The starting design was a 63-residue helical minibinder set against an SRPBCC domain-containing protein from Nocardioidaceae.

Target sequence: MAEFRTTFPVAADAATVWRVLVDLPRWSEWNTAIPTISGEAAVGSTLSMKLAMPRRPSATVKATLTDLEPKVLFRWHGNVAGDWFFAGTREVALDEQPDGSTRVTHVETVTGLFYPVFRLMMGGAIQEHHENFNASLRDRAESVD

Starting binder sequence: SIPAILFRVLEFLQNDATPEQIADLRRRGKDVADATDISEEERIRRFTKIMLKFYEENILLAQ

The predicted pose of the binder on its target:
Amino acid sequence: MAEFRTTFPVAADAATVWRVLVDLPRWSEWNTAIPTISGEAAVGSTLSMKLAMPRRPSATVKATLTDLEPKVLFRWHGNVAGDWFFAGTREVALDEQPDGSTRVTHVETVTGLFYPVFRLMMGGAIQEHHENFNASLRDRAESVD
Amino acid sequence: SIPAILFRVLEFLQNDATPEQIADLRRRGKDVADATDISEEERIRRFTKIMLKFYEENILLAQ
Repeated sequence: MAEFRTTFPVAADAATVWRVLVDLPRWSEWNTAIPTISGEAAVGSTLSMKLAMPRRPSATVKATLTDLEPKVLFRWHGNVAGDWFFAGTREVALDEQPDGSTRVTHVETVTGLFYPVFRLMMGGAIQEHHENFNASLRDRAESVD
Repeated sequence: SIPAILFRVLEFLQNDATPEQIADLRRRGKDVADATDISEEERIRRFTKIMLKFYEENILLAQ
């Protein structure tokens, strides 16, 4: 099992960050890490996402949206060939601060026999992908106001 | 190249593989997962070999 965890501030309130995050049809306008996504923002829906990995081929993956708590938590889980092979849970948690900004925690947990092989193939591109998600979300959310 | 083959296997498993093909890969993978007293590097090497053989039998030769 591996965990990729980052926390970053956004100069916008949680309602604003949330609105950007759940507006899936508009992700292609800002999200440099997941430039294409389809599916409904509803628990139980299937999401199809193009994952952009720097200097590596992109991959399209499917996941189920498992948690959608307004202004608090957006989480999905997906696998290829079953959790035993290659599975990931990705979550974005929002924590509005006293000053009206939002602290965002972005976590991905990866399991399965294929993950160690995948990590060797991808190297630093995995972390850069997460950093790109964070930066593009922050930039979009801060530009809405 | 080995990375290209592995990506092709991932795409196949996600989009095209039958339940029987997935079950076969799982059986071979379980042997590697259950192996004791081997290093992580050896486990990776063995699983990579299983995936290359899966590609040959189910993707390349099925062409």

The binder lay across a largely hydrophobic surface. On its first helix, Leu6 and Phe7 met target Met121, Leu10 and Leu13 met target Phe85, and Gln14 hydrogen-bonded to the backbone of target Thr60. Its second helix covered target Ala81, Trp84 and Phe85, and its third rested on target Phe85, Leu113, Phe114, Pro116, Val117 and Leu120.

All structures and binding outcomes here were computed, and none was measured. Each variant was made by editing the best binder so far, called the reference, and was compared with it.

## Variant 1: Leu13→Phe/Arg26→Met

Our calculations indicated that Leu13→Phe/Arg26→Met strongly disfavored complex formation. In the reference, Leu13 packed against target Ala81 and Phe85, and Arg26 against target Trp84. The variant could not be placed reliably, so its contacts offered no explanation, and neither edit could be singled out.

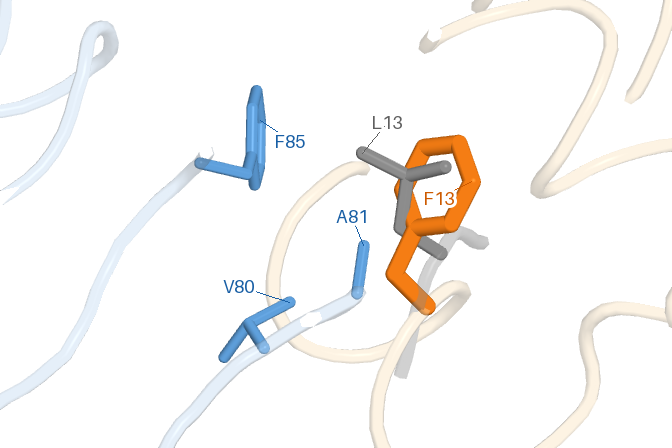
Leu13→Phe, with the old side chain in gray, the new one in orange, and target Val80, Ala81 and Phe85 in blue. In every panel, a dashed line is a polar contact in that particular model; the description keeps to bonds found in a majority of the models.

## Variant 2: Leu6→Phe/Leu25→Ile

Introduced into the binder, Leu6→Phe/Leu25→Ile gave a much lower predicted affinity. Phe6 added target Val117 and Phe118 to leucine's contact with Met121, while Ile25 kept target Phe85 but lost Trp84. Binder Phe7, Leu10 and Leu13 each gave up a partner, suggesting that the first helix had shifted. New contacts evidently did not guarantee a better fit.

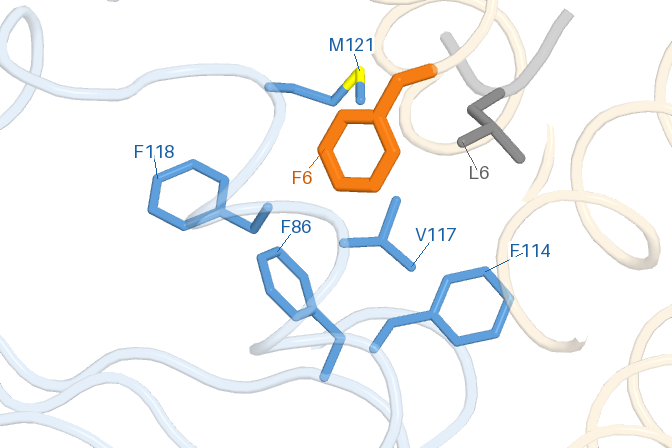
Leu6→Phe beside target Val117, Phe118 and Met121.

## Variant 3: Gly29→Leu

With Gly29→Leu, the predicted verdict for binding was improvement. Glycine, on the second helix, had only grazed target Leu113. Leucine reached target Trp84 and Phe85, although binder Leu25 lost touch with Trp84. The new side chain probably filled empty space beside these rings, and leucine also suits a helix better than glycine does. This variant became the reference.

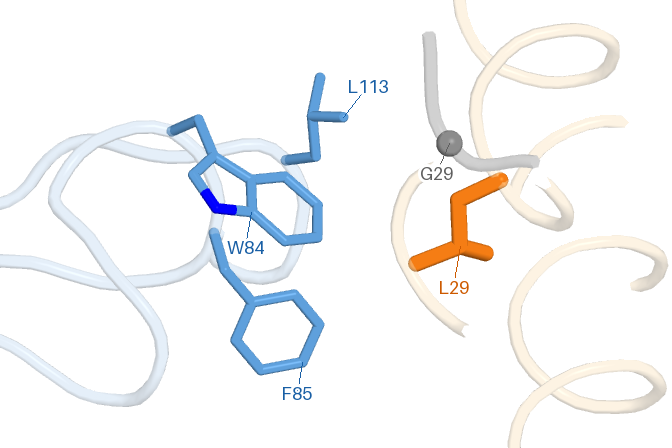
Gly29→Leu with target Trp84, Phe85 and Leu113.

## Variant 4: Leu13→Ile

For Leu13→Ile, the modelled consequence was a large loss of binding. Isoleucine touched target Val80, Ala81 and Phe85 just as leucine had, but binder Phe7, Leu29 and Phe47 lost contacts with target Met121, Trp84 and Leu113, respectively. Isoleucine branches closer to the backbone, and that difference in shape may have altered how the whole binder sat.

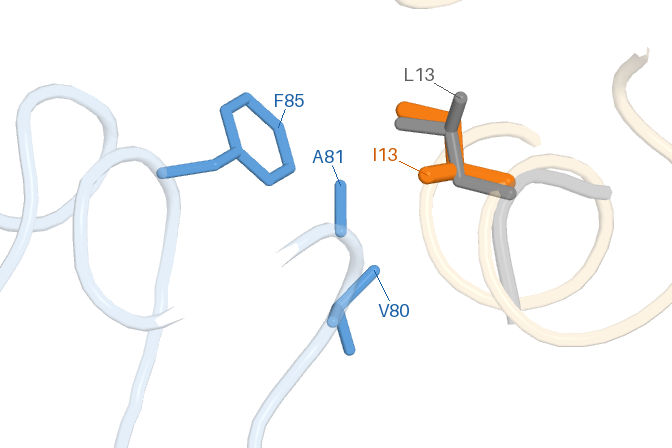
Leu13→Ile against target Val80, Ala81 and Phe85.

## Variant 5: Ala33→Arg/Phe47→Val

Ala33→Arg/Phe47→Val moved predicted binding upward. Arg33 only brushed target Leu113, where alanine had packed, while Val47 on the third helix kept phenylalanine's contacts with target Leu113 and Val117. Binder Leu29 gained target Leu113, and binder Leu10 gained target Phe86. A smaller residue at 47 may have let its neighbors settle closer, but the edits were not tested separately. Both entered the reference.

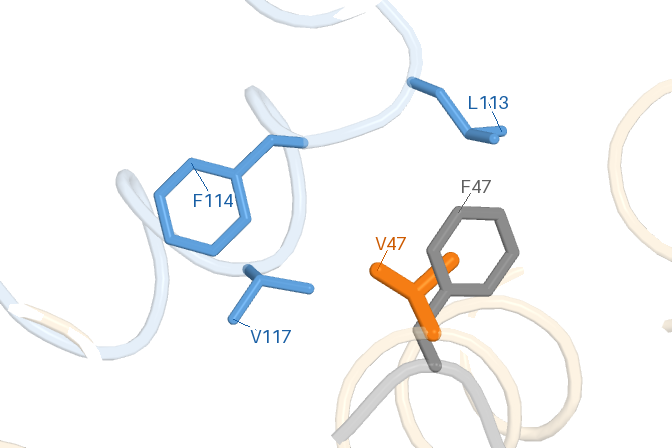
Phe47→Val near target Leu113, Phe114 and Val117.

## Variant 6: Pro3→Ala/Leu13→Lys

The calculations indicated that Pro3→Ala/Leu13→Lys weighed heavily against the complex. Position 3 stayed at the fringe with either residue. Lys13 kept target Val80 and Ala81 but lost Phe85, and binder Gln14 lost its hydrogen bond to target Thr60. A charge in this nonpolar spot was the likelier cause, although the pairing left that unproven.

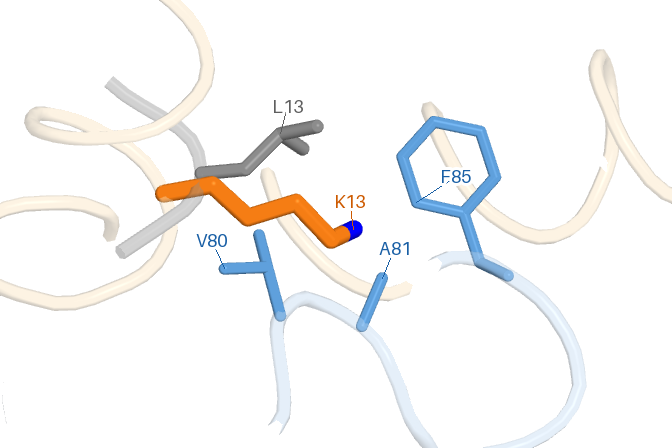
Leu13→Lys alongside target Val80, Ala81 and Phe85.

## Variant 7: Phe7→Leu/Glu40→Tyr

Once introduced, Phe7→Leu/Glu40→Tyr left the predicted affinity essentially conserved. Leu7 packed against target Pro57, Met121 and Met122 as phenylalanine had, and Tyr40 settled on target Pro116, which glutamate had only skimmed. Binder Asn15 gained a hydrogen bond to target Lys62, while binder Leu29 and Val47 lost target Leu113. Gains and losses may have cancelled, and the reference stayed.

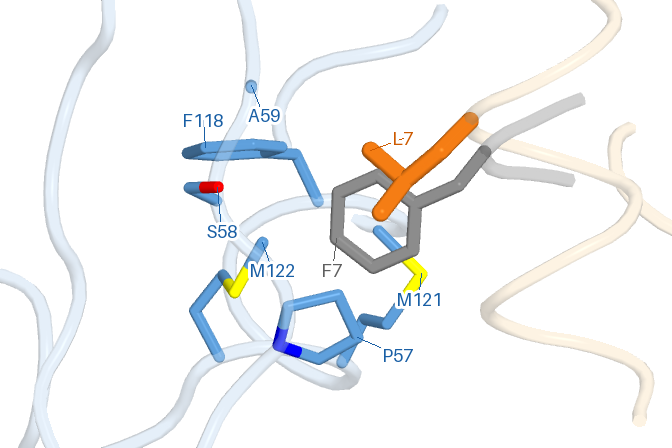
Phe7→Leu among target Pro57, Met121 and Met122.

## Variant 8: Gln14→Glu/Thr48→His

For Gln14→Glu/Thr48→His, the computed verdict was impaired binding. Gln14 had hydrogen-bonded to the backbone of target Thr60 and Lys62, whereas Glu14 held only the Lys62 bond. A glutamine side chain can both donate and accept hydrogen bonds, but glutamate's can only accept, which could explain the loss. His48 also gave up threonine's faint contact with target Val117 and may have contributed.

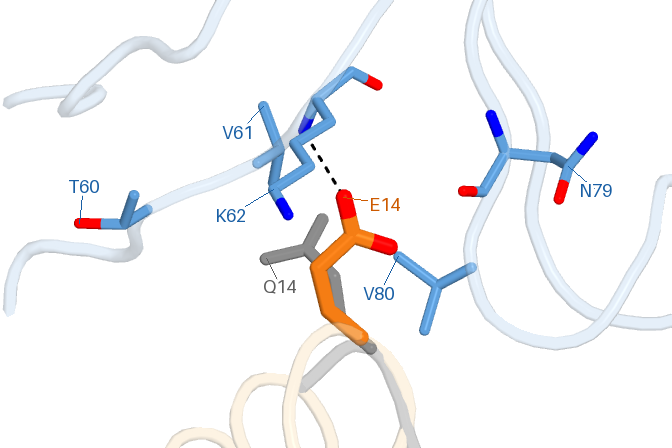
Gln14→Glu next to target Thr60, Val61 and Lys62.

## Variant 9: Phe7→Tyr/Ile50→Thr

The predicted consequence of Phe7→Tyr/Ile50→Thr was a gain in binding. Tyr7 kept the packing against target Pro57, Met121 and Met122, extended it to Ala59, and hydrogen-bonded to the Pro57 backbone. Position 50 had no lasting contact with the target before or after. The added hydroxyl was a plausible source of the gain, though an indirect effect of Thr50 could not be excluded. Both edits were carried forward.

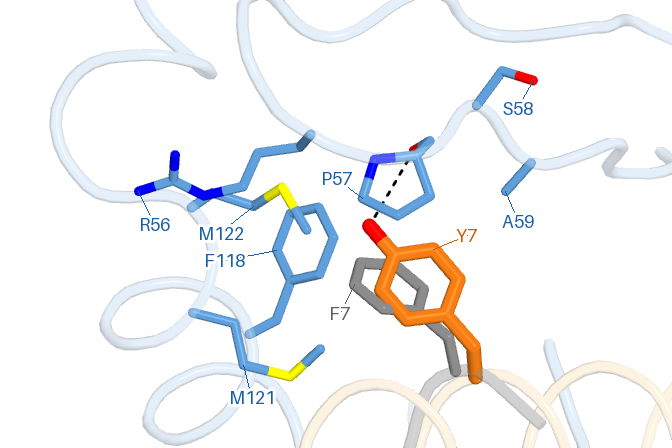
Phe7→Tyr with target Pro57, Ala59, Met121 and Met122.

## Variant 10: Glu40→Ser

Glu40→Ser moved predicted binding in neither direction to any real extent. In this reference, Glu40 rested on target Pro116, and the shorter serine made no consistent contact. That peripheral packing apparently contributed little. The reference kept its glutamate.

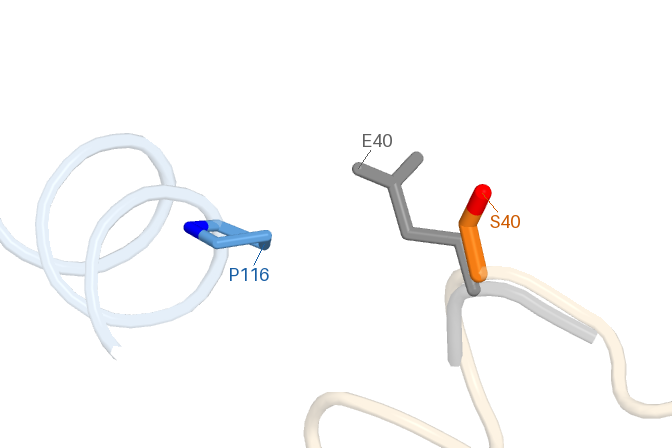
Glu40→Ser near target Pro116.

## Variant 11: Ile44→His

Our calculations showed Ile44→His disfavoring complex formation. Isoleucine, on the third helix, had covered target Pro116, Val117 and Leu120, but histidine reached only Pro116. Its flat, polar ring was probably a poor match for this nonpolar face of a target helix.

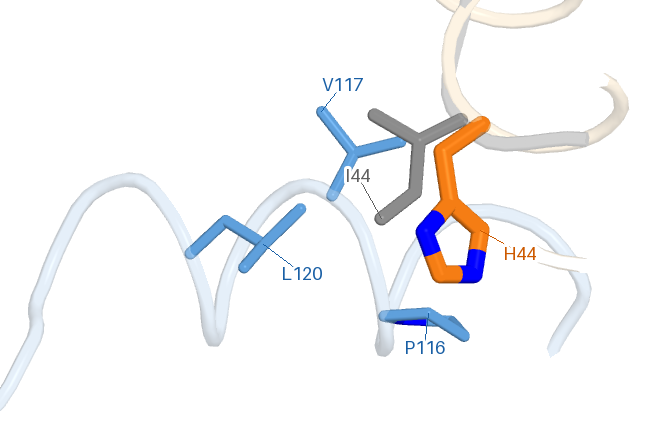
Ile44→His facing target Pro116, Val117 and Leu120.

## Variant 12: Tyr7→Ser

Placed in the binder, Tyr7→Ser compromised the predicted affinity. Serine lost the hydrogen bond to target Pro57 and the packing around it, keeping only a glancing contact with target Met121. A hydroxyl alone was therefore not enough, and the position appeared to need a large side chain to span the site.

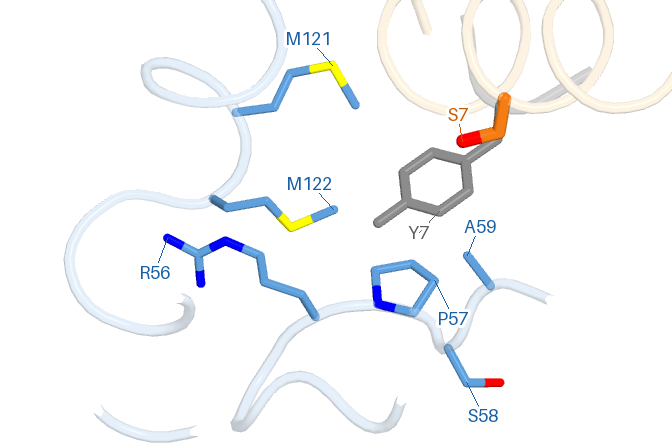
Tyr7→Ser amid target Pro57, Ala59, Met121 and Met122.

## Variant 13: Leu13→Met

With Leu13→Met, the model's verdict on binding was impairment. Methionine kept target Val80 and Phe85 but lost Ala81, and binder Leu25 came away from target Trp84 and Phe85. Since methionine and isoleucine are both hydrophobic, leucine's particular shape seemed to matter here.

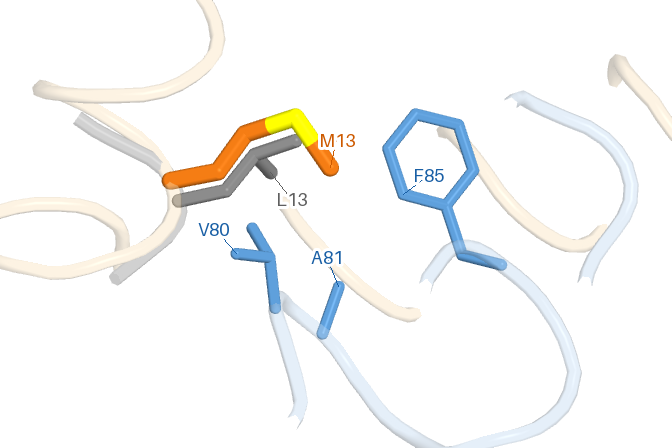
Leu13→Met beside target Val80, Ala81 and Phe85.

## Variant 14: Arg26→Ile

Arg26→Ile brought a loss in modelled binding. Both residues packed against target Trp84, so the contacts explained little. Binder Leu25 did lose Trp84, but that had also happened harmlessly in variant 3. Arginine can lay its long chain and positive charge across a tryptophan ring, an interaction that isoleucine may have failed to replace.

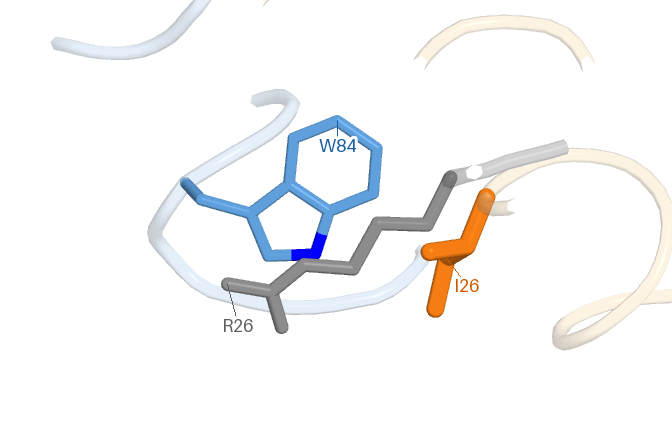
Arg26→Ile against target Trp84.

## Variant 15: Leu29→Gln

For Leu29→Gln, predicted binding held roughly level. Glutamine kept target Trp84 and Leu113 but lost Phe85, while binder Val32 picked up target Leu113. Taken with variant 3, this suggested that filling the space mattered more than being strictly hydrophobic. Leucine remained in the reference.

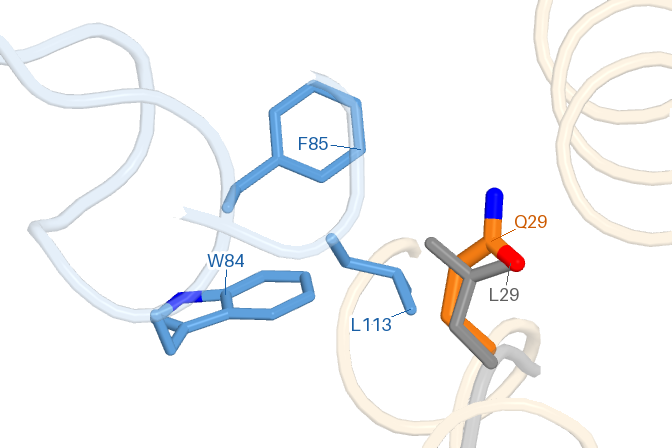
Leu29→Gln with target Trp84, Phe85 and Leu113.

## Variant 16: Ile44→Met

The calculations indicated that Ile44→Met was about neutral toward complex formation. Methionine lost target Leu120 but kept Pro116 and, unlike histidine, Val117. Nonpolar cover over those two residues was apparently sufficient. The reference was unchanged.

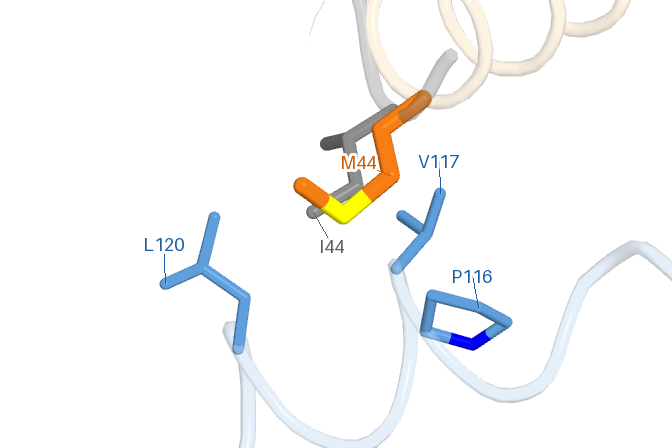
Ile44→Met facing target Pro116, Val117 and Leu120.

## The resulting design

The best design was variant 9, carrying Phe7→Tyr/Gly29→Leu/Ala33→Arg/Phe47→Val/Ile50→Thr. It was predicted to bind far better than the starting design, and its interface was modelled with confidence.

Final binder sequence: SIPAILYRVLEFLQNDATPEQIADLRRRLKDVRDATDISEEERIRRVTKTMLKFYEENILLAQ

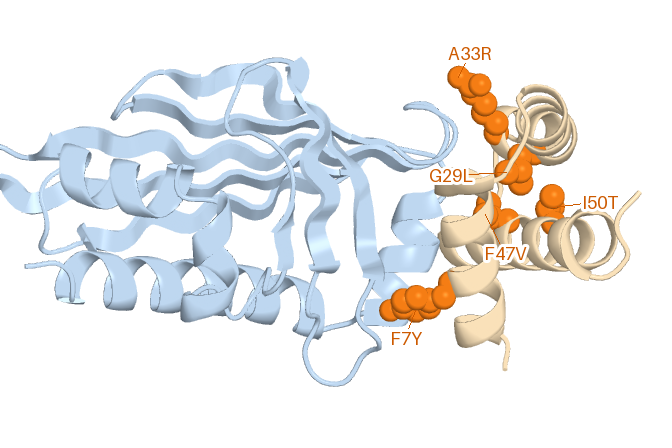
The whole final complex, with the target in pale blue, the binder in pale orange, and the side chains that differ from the start as orange spheres.

## What this target wants from a binder

The predictions favored close nonpolar packing around target Phe85, with hydrogen bonds to the target backbone from Pro57 to Lys62. On the binder's first helix, they favored leucine at 13 against target Val80, Ala81 and Phe85. Position 7 called for a large side chain, with tyrosine offering both packing and a hydrogen bond. Glutamine at 14 bonded to target Thr60 and Lys62.

On the second helix, the models preferred arginine at 26 against target Trp84 and a medium-sized side chain, leucine or glutamine, at 29. On the third, they accepted isoleucine or methionine at 44, and favored valine at 47 when paired with Arg33. Position 40 was tolerant. Binder Leu10 and Met51 packed against target Phe114 but were never varied.

The predictions argued against the substitutions tried at 13, even close relatives of leucine, and against serine at 7, isoleucine at 26, glycine at 29 and histidine at 44. Phe6, Ile25 and Glu14 also deserve caution, though each fared poorly only alongside another edit.